A surface rich in arginine and lysine poses an awkward chemical problem: these side chains are charged at the tip, greasy along the stem and comfortable in water. The site considered here, on inosine/xanthosine triphosphatase from Caldalkalibacillus thermarum, combined a basic helix with neighboring loops and strands that mixed polar and nonpolar groups. The binder was a helical miniprotein of 64 residues.

Target sequence: MLSNSVIYVGSENPAKIKAVEMAVAHINRLEKERCGNAFTLEGIRVQGHAVSSGVSAQPRSDEETIQGALNRCRALKRKAPAAVCIGLEGGVQESSYGLLLTNWGALIDEAGQTYIAGGLRIPLPPEIAEAVRKGQELGTVIDRYAHQTNVRQKEGAIGILTQGYIDRSQLFRDIVLLLFGQMKHYSAAKI

Starting binder sequence: GGFIIDPDDQDQVEEISRRAQERFDAEMARKGRPASLEDEQRANRALIRELRRFAEERRRERRQ

This is the structural model for those sequences.
């Protein structure tokens, strides 16, 4: 049970905030069905705050992406030290199968326990990968590719590249579910 | 176990947090290796314990 009524997200990006809200709603539905309330997020508000990732605007490895997510959490703790803080970061990772779209999240709980989780991956189309390798930021390339603006605040690259089967908020929601799942697991283990 | 930070104490919370970051950075520099997740967790837990003690002390002072 959380003592604080607010969970903070280290971004004002609507897709990231929505992802945390969706994860909270999902968890509350699951826990309600279990006829127990040992872990509930009922009545919790989600609030975004812009913070620095402390890494490049386009993280280029899993390690850099993870560090960005952790940095966002720590920056939030300076403003809201008593609350659960969540950082979410997108990036790319080179592999022999292409330049992969990657995503990571981090959570620091009310006691300072720290968790990380990774999300789904897909290879970027070659023309997008080529532009990103040459130094362009993925959000800019995706906007141009899709003939849209601010895609990263909407369905994201993932939504464009999957015909809307999965959008950015759903992608980050799964990461947040993994973060809360670990938090619940380890709090139960300590009892 | 939560705790409450009075808005009037925010500057001190920032300073405590800044000093904690400096100590962590110095520790990682001495070890000569990248911080592991366990290093991060230890530092984050230590910071929260320090801020909790600070908040409790301030609460007692205000009740006098």
């Amino acid at each position: 049970m959380l003592s604080n009524s607010v969970i903070y997200v280290g971004s004002e990006n609507p897709a990231k905030i929505k992802a945390v809200e969706m994860a909270v709603a999902h968890i509350n539905r699951l826990e309600k069905e279990r006829c127990g309330n040992a872990f509930t997020l009922e009545g919790i508000r989600v609030q975004g705050h812009a913070v620095s990732s402390g890494v490049s605007a386009q993280p280029r490895s899993d390690e850099e992406t993870i560090q960005g997510a952790l940095n966002r959490c720590r920056a939030l703790k300076r403003k809201a030290p008593a609350a659960v803080c969540i950082g979410l970061e997108g990036g790319v990772q080179e592999s022999s199968y292409g330049l992969l779209l990657t995503n990571w999240g981090a959570l620091i709980d009310e006691a300072g326990q720290t968790y990380i989780a990774g999300g789904l991956r897909i290879p970027l189309p070659p023309e997008i990968a080529e532009a990103v390798r040459k130094g362009q930021e993925l959000g800019t390339v995706i906007d141009r590719y899709a003939h849209q603006t601010n895609v990263r605040q909407k369905e994201g690259a993932i939504g464009i590249l999957t015909q809307g089967y999965i959008d950015r908020s759903q992608l980050f929601r799964d990461i947040v579910l993994l973060l809360f799942g670990q938090m619940k697991h380890y709090s139960a283990a300590k009892i | 176990g939560g705790f409450i930070i009075d808005p009037d104490d925010q500057d001190q919370v920032e300073e405590i947090s800044r000093r904690a970051q400096e100590r962590f950075d110095a520790e990682m520099a001495r070890k000569g290796r990248p911080a592991s997740l366990e290093d991060e967790q230890r530092a984050n837990r230590a910071l929260i314990r320090e801020l909790r003690r600070f908040a409790e002390e301030r609460r007692r002072e205000r009740r006098q």

All structures and binding effects below are model predictions, and experiments might show something different. Each variant was built on, and compared with, the best design so far, called the template. Mutated residues always belong to the binder, and their contact partners to the target.

## Variant 1

Arg45→Glu/Ile48→Val/Arg52→Lys altered the binder's second helix. Arg45 had rested against the target's Gly112 and Gln113, Ile48 against Lys77 and Ala111, and Arg52 had grazed Glu110. The predicted change in binding was an increase, and this became the template.

Glu45 added a hydrogen bond to Gln113, Val48 also met Gly112, and Lys52 lay against Pro81 and Ala82 while bonding to the Glu110 backbone. The binder's Ile5 gained a backbone hydrogen bond with the target's Lys79, though a few contacts elsewhere lapsed. Smaller side chains may have allowed closer seating, but no single mutation could be credited.

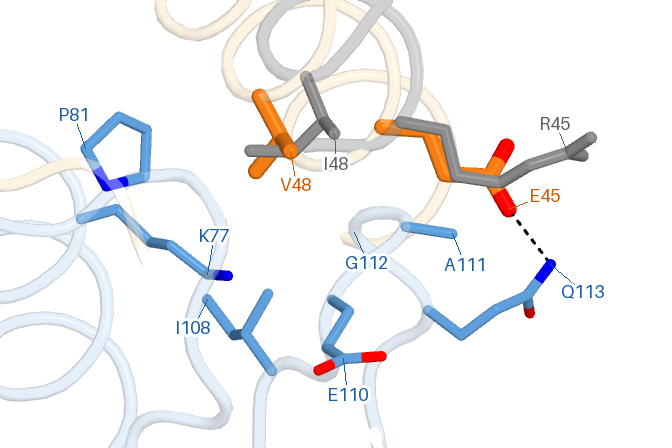
Ile48→Val and Arg45→Glu near Lys77, Ala111, Gly112 and Gln113, with old side chains gray, new ones orange and target residues blue. Each close-up shows one of several predicted models, with close polar atoms joined by dashes; the description keeps to bonds found in a majority of the models.

## Variant 2

Phe3→Met changed a residue in the binder's N-terminal loop that had leaned on the target's Ala82. The model treated it as an upgrade to binding, and it was carried forward in the template.

Met3 settled against Pro81 instead, and the binder's Leu51 gained contact with the target's Lys77. A flexible nonpolar chain probably fitted this loop better than a rigid ring.

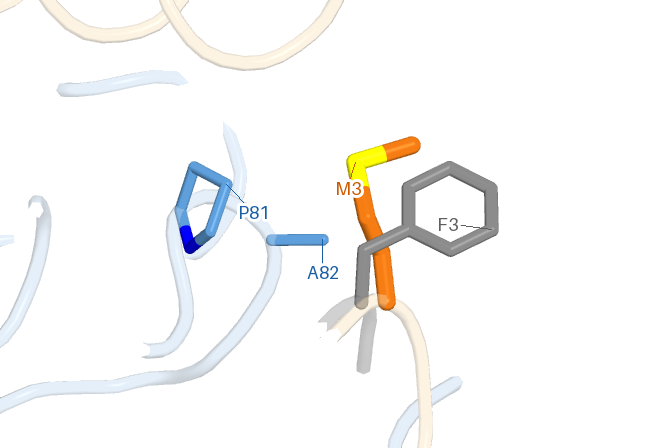
Phe3→Met beside the target's Pro81 and Ala82.

## Variant 3

Gln41→Phe replaced a second-helix amide that lay along a target strand, hydrogen-bonding to Gln113 and the Thr114 backbone. Predicted recognition of the target was far poorer.

No reliable bound arrangement emerged. Phenylalanine cannot make those bonds, and its ring may have cut the strand's polar groups off from water.

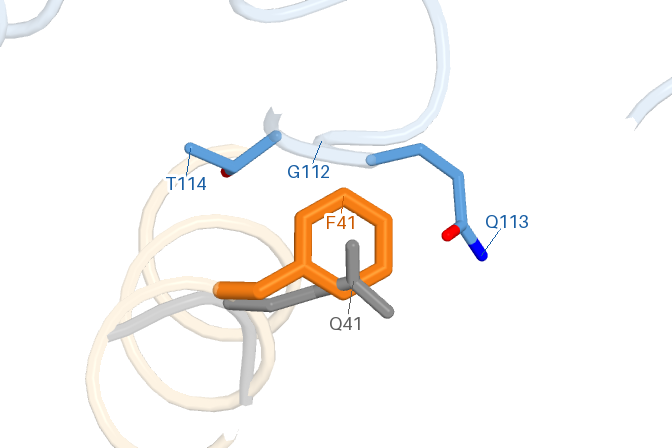
Gln41→Phe, overlaid on the template's pose, near the target's Gly112, Gln113 and Thr114.

## Variant 4

Asn44→Leu came one helical turn later, where asparagine had hydrogen-bonded to the target's Arg74 and Thr114 and touched Ile108. Given this mutation, the model expected greatly diminished binding.

It could not place the binder with confidence. Leucine is similar in size but nonpolar, suggesting that the amide's bridge between target helix and strand mattered more than filling space.

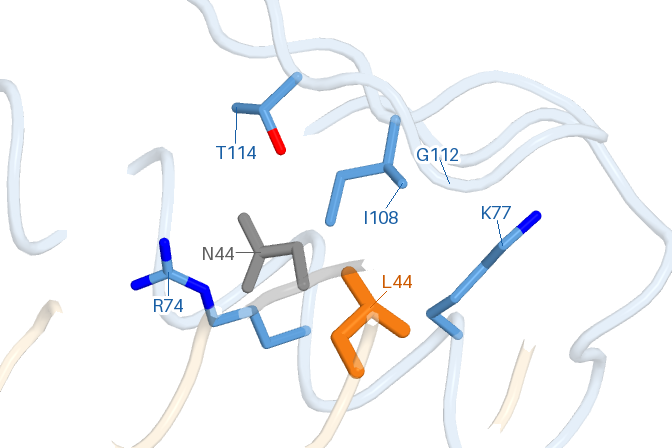
Asn44→Leu among the target's Arg74, Ile108 and Thr114.

## Variant 5

In Gln10→Glu/Leu47→Ala/Lys52→Asp, the original residues had bonded to the target's Arg78 backbone, leaned on Arg74, and bonded to the Glu110 backbone, respectively. Computed binding showed a large decrease.

The complex was left uncertain. Carboxylates cannot donate hydrogen bonds to backbone carbonyls, and alanine covers little of an arginine stem, so any of these mutations might have contributed.

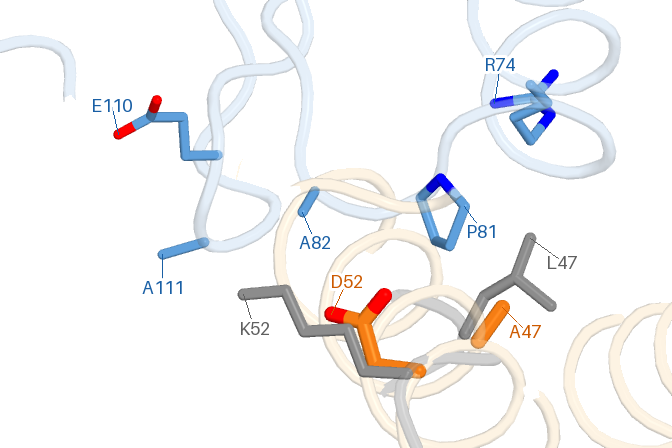
Lys52→Asp and Leu47→Ala, overlaid on the template's pose, near the target's Arg74, Pro81 and Glu110.

## Variant 6

Gly1→Ala/Asn44→Arg/Leu51→Val changed a terminus that brushed the target's Asn4 and Ser5, the amide bridging Arg74 and Thr114, and a leucine against Lys77 and Pro81. It amounted to a major downgrade in predicted binding.

No dependable pose was found. Arg44 would bring bulk and positive charge beside the target's Arg74, and Val51 has less reach, but their effects were not separated.

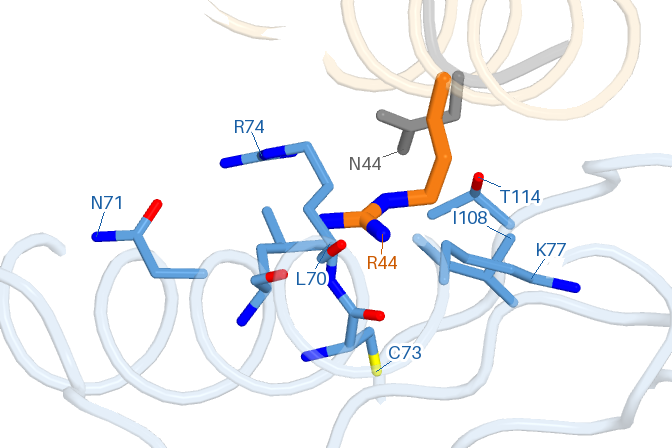
Asn44→Arg, overlaid on the template's pose, near the target's Arg74, Lys77 and Thr114.

## Variant 7

Glu14→Gln removed a charge from a first-helix residue with no lasting target contact. Modelled recognition was essentially intact, and the template was kept.

Gln14 only skimmed the target's Arg78. At this fringe of the interface, the charge apparently contributed little.

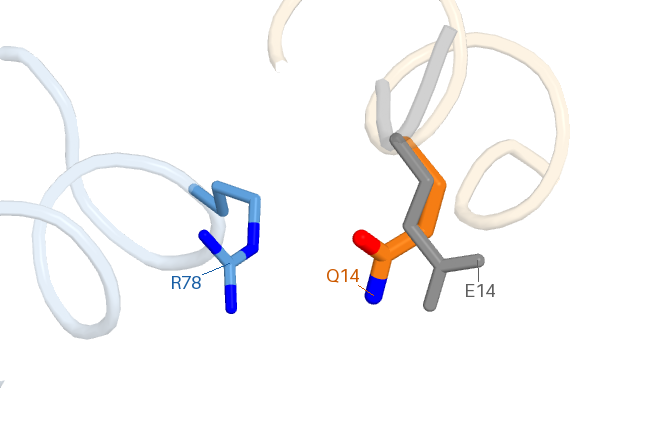
Glu14→Gln near the target's Arg78.

## Variant 8

Ser17→Pro/Leu47→Ile/Leu51→Ala affected a serine that grazed the target's Arg78 and the leucines covering Arg74, Lys77 and Pro81. The model expected binding to be sharply diminished.

The binder had no convincing placement. Proline can disrupt a helix, isoleucine branches nearer the backbone, and alanine removes nonpolar surface; which mattered most was unresolved.

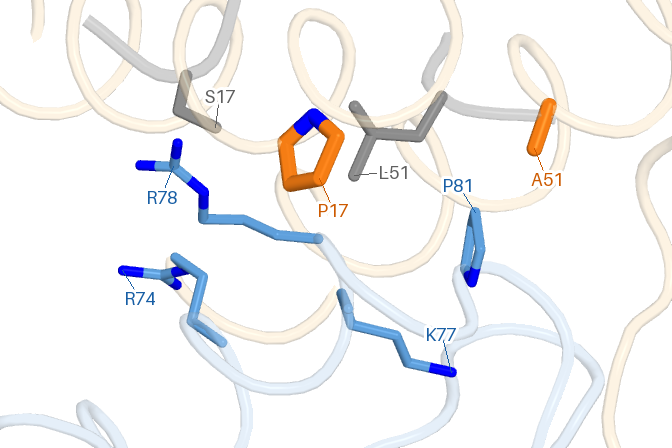
Leu51→Ala and Ser17→Pro near the target's Lys77, Arg78 and Pro81.

## Variant 9

Glu40→Phe replaced the second-helix carboxylate that formed a salt bridge with the target's Arg74. The predicted effect on binding was a steep decrease.

The model settled on no trustworthy complex. Although aromatic rings can stack with arginine, this one apparently could not substitute for the charge pair.

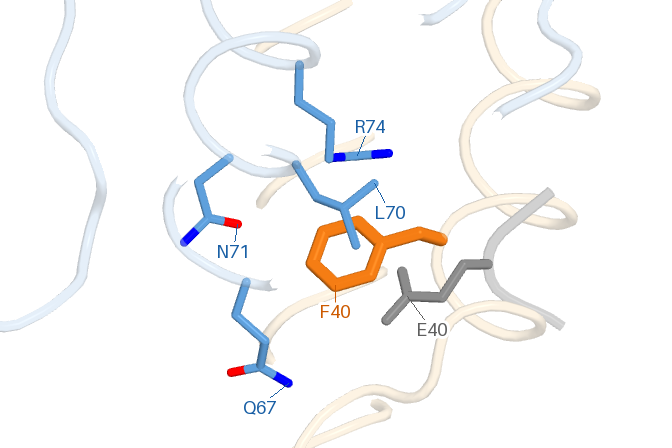
Glu40→Phe near the target's Gln67, Leu70 and Arg74.

## Variant 10

Glu40→Leu put a smaller nonpolar residue in place of the same partner of Arg74. In the model, this was a severe downgrade to binding.

Leu40 made only glancing contact with Leu70 and Thr114. The binder's Gln41 also lost its hold on Gln113, and Asn44 no longer nestled against Arg74, suggesting that the salt bridge helped position neighboring residues.

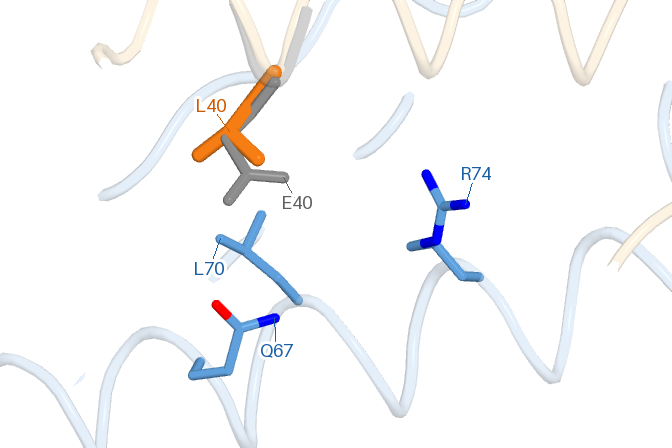
Glu40→Leu beside the target's Gln67, Leu70 and Arg74.

## Variant 11

Val48→Thr exchanged a methyl for a hydroxyl where valine met the target's Lys77, Ala111 and Gly112. Recognition was predicted to be much poorer.

Thr48 kept Ala111 and Gly112 but lost Lys77, and the binder's Gln41 lost its bond to the Thr114 backbone. Since the shape hardly changed, the likely cost was placing a polar group in a nonpolar niche.

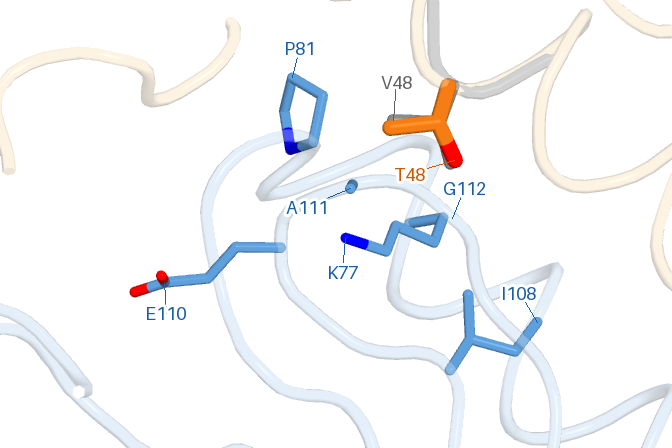
Val48→Thr among the target's Lys77, Ala111 and Gly112.

## Variant 12

Ile5→Thr/Glu40→Asp/Leu47→Trp changed the loop residue held against the target's Lys79 and Pro81, along with the salt bridge and nonpolar contact to Arg74. Given these mutations, the model expected much weaker binding.

The binder shifted. Trp47 spread across Arg74, Lys77 and Arg78, but Thr5 and Asp40 had no stable partners, and the binder's Met3 moved from Pro81 to Tyr8 and His49. Aspartate may have been too short, or tryptophan may have displaced the helix.

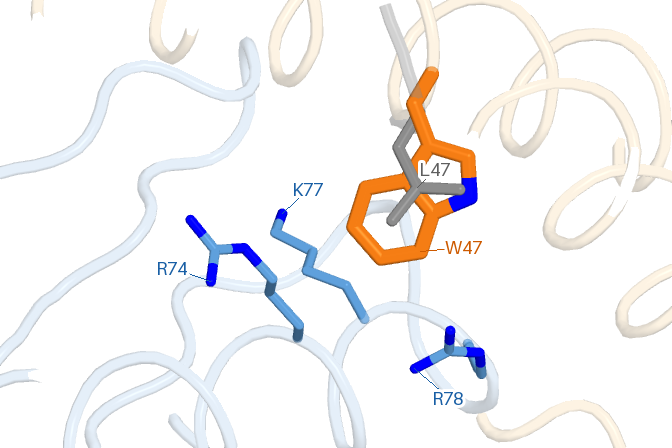
Leu47→Trp beside the target's Arg74, Lys77 and Arg78.

## Variant 13

Gly1→Arg/Ile4→Val/Glu40→Leu altered the terminus near the target's Asn4 and Ser5, an isoleucine touching Ala80, and the salt bridge to Arg74. Predicted binding fell steeply.

No credible pose resulted. Glu40→Leu had been very costly alone and could account for this, so little was learned about the loop mutations.

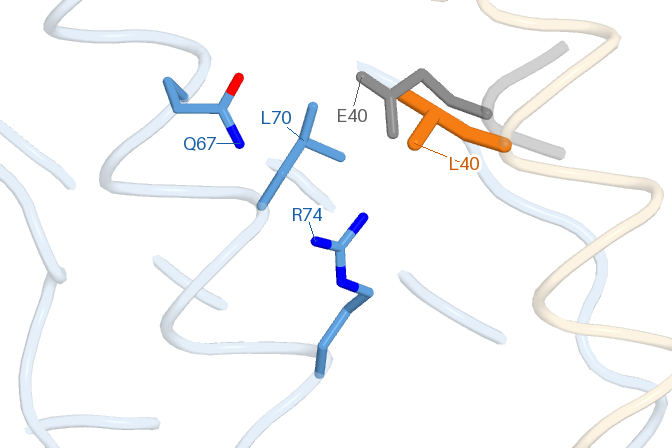
Glu40→Leu near the target's Gln67, Leu70 and Arg74.

## Variant 14

Glu40→Arg/Val48→Ala/Lys52→Asn replaced the partner of the target's Arg74, the valine over Lys77, Ala111 and Gly112, and the lysine reaching Pro81, Ala82 and Glu110. The model rated it a major downgrade to binding.

The bound geometry was uncertain. Arg40 would face a like charge, while the shorter residues would probably leave gaps; the blame could not be divided.

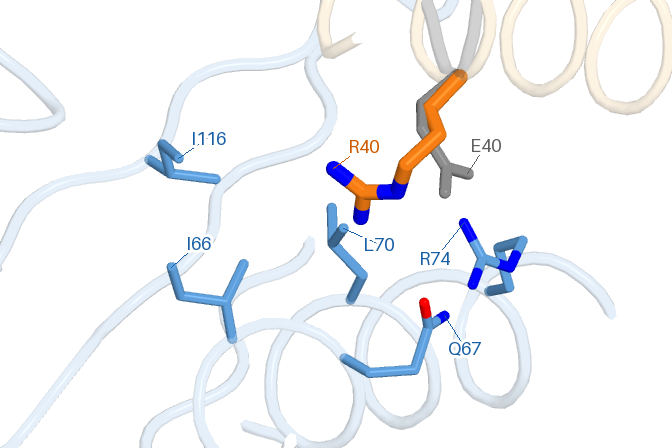
Glu40→Arg, overlaid on the template's pose, near the target's Gln67, Leu70 and Arg74.

## Variant 15

Ile5→Glu put a charge on the loop residue that touched the target's Pro81 and paired backbone to backbone with Lys79. Modelled recognition was poorer.

Glu5 made no persistent contact. The binder's Ile4 left Ala80, and Met3 moved from Pro81 toward Tyr8, His49 and Lys79. Much the same rearrangement had accompanied Thr5, suggesting that a nonpolar side chain held the loop where its backbone could bond.

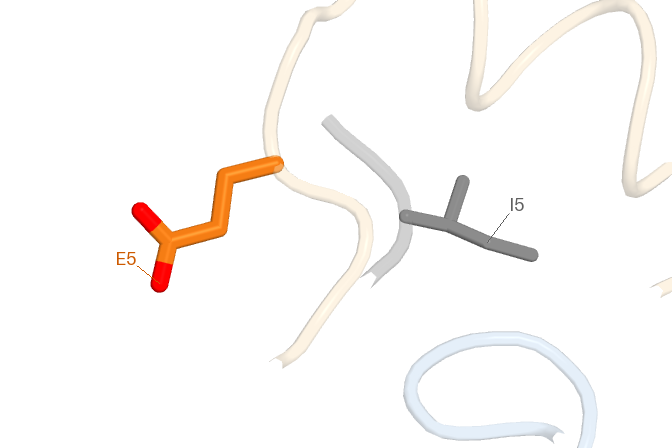
Ile5→Glu, with the old binder overlaid on the new pose and no target residue near enough to draw.

## Variant 16

Val13→Tyr enlarged a first-helix residue that rested on the target's Arg78. The model expected substantially diminished binding.

Tyr13 only brushed Arg78 and Pro81. The binder's Glu14 now met Arg78, and Ile5 touched Lys79 but lost their backbone hydrogen bond. The ring was probably too bulky to sit here without disturbing the loop.

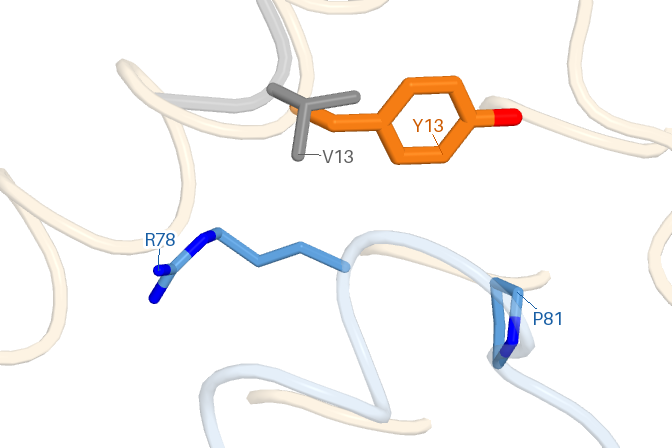
Val13→Tyr near the target's Arg78 and Pro81.

## Variant 17

Gln10→Asp/Val13→Asp/Asn44→Ser changed residues contacting the backbone and side chain of the target's Arg78, plus the bridge between Arg74 and Thr114. The computed change in binding was a large decrease.

The model could not dock the binder reliably. Acids near arginine look attractive, but these replaced a hydrogen-bond donor and a nonpolar contact, and serine may have been too short to bridge. None was tested alone.

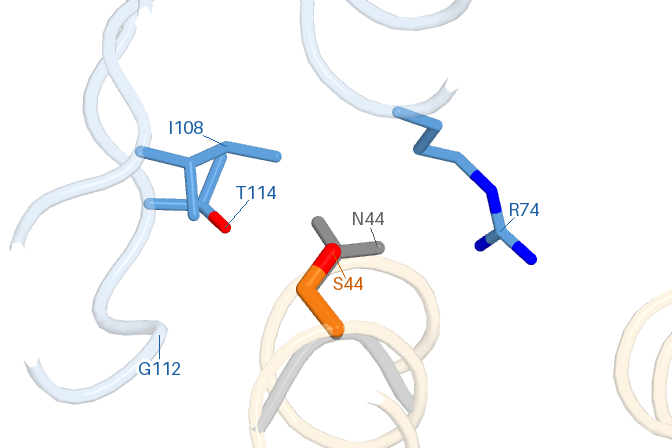
Asn44→Ser among the target's Arg74, Ile108 and Thr114.

## Variant 18

Gly2→Ala added a methyl to a loop residue that lightly touched the target's Asn4. It was roughly neutral for predicted binding and was not carried forward.

Ala2 made the same faint contact, as might be expected at a loosely held terminus.

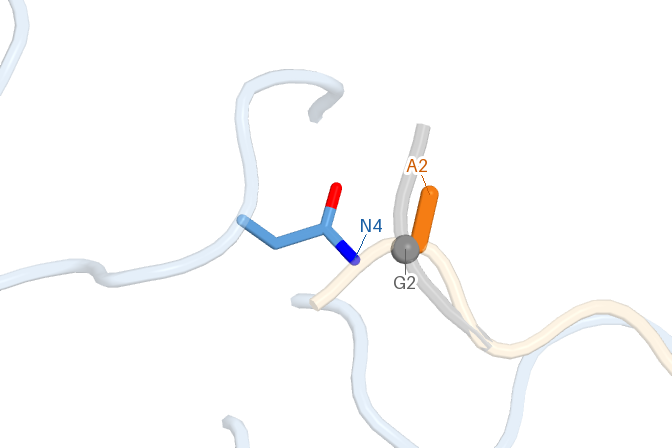
Gly2→Ala near the target's Asn4.

## The final design and its target

The best design was variant 2, carrying Phe3→Met/Arg45→Glu/Ile48→Val/Arg52→Lys. Its interface was modelled with confidence, and its predicted binding was far better than that of the starting design.

Final binder sequence: GGMIIDPDDQDQVEEISRRAQERFDAEMARKGRPASLEDEQRANEALVRELKRFAEERRRERRQ

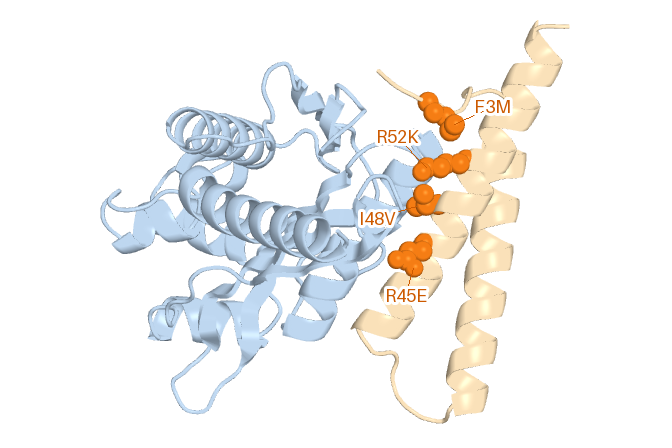
The final complex, with the target pale blue, the binder pale orange and side chains that differ from the start as orange spheres.

The predictions favored a polar core on the binder's second helix: Glu40 paired with the target's Arg74, Gln41 bonded to Gln113 and Thr114, and Asn44 bridging Arg74 and Thr114. Beside it, they favored nonpolar side chains of modest size, with Val48 over the target's Lys77, Ala111 and Gly112, Val13 against Arg78, and Met3 and Ile5 on Pro81. The binder's Gln10, Glu45, Leu47, Leu51 and Lys52 also made contacts, but were only changed in combinations, so their individual value was less certain. Binder positions 2 and 14 tolerated the mild changes tried.

On these predictions, a binder should avoid hydrophobic replacements at positions 40, 41 and 44, polar groups at 5 and 48, and a bulky ring at 13. Extra negative charge was no general answer to this basic surface: the model favored a well-placed carboxylate at the tip of Arg74, with nonpolar cover along the stems of the target's arginines and lysines.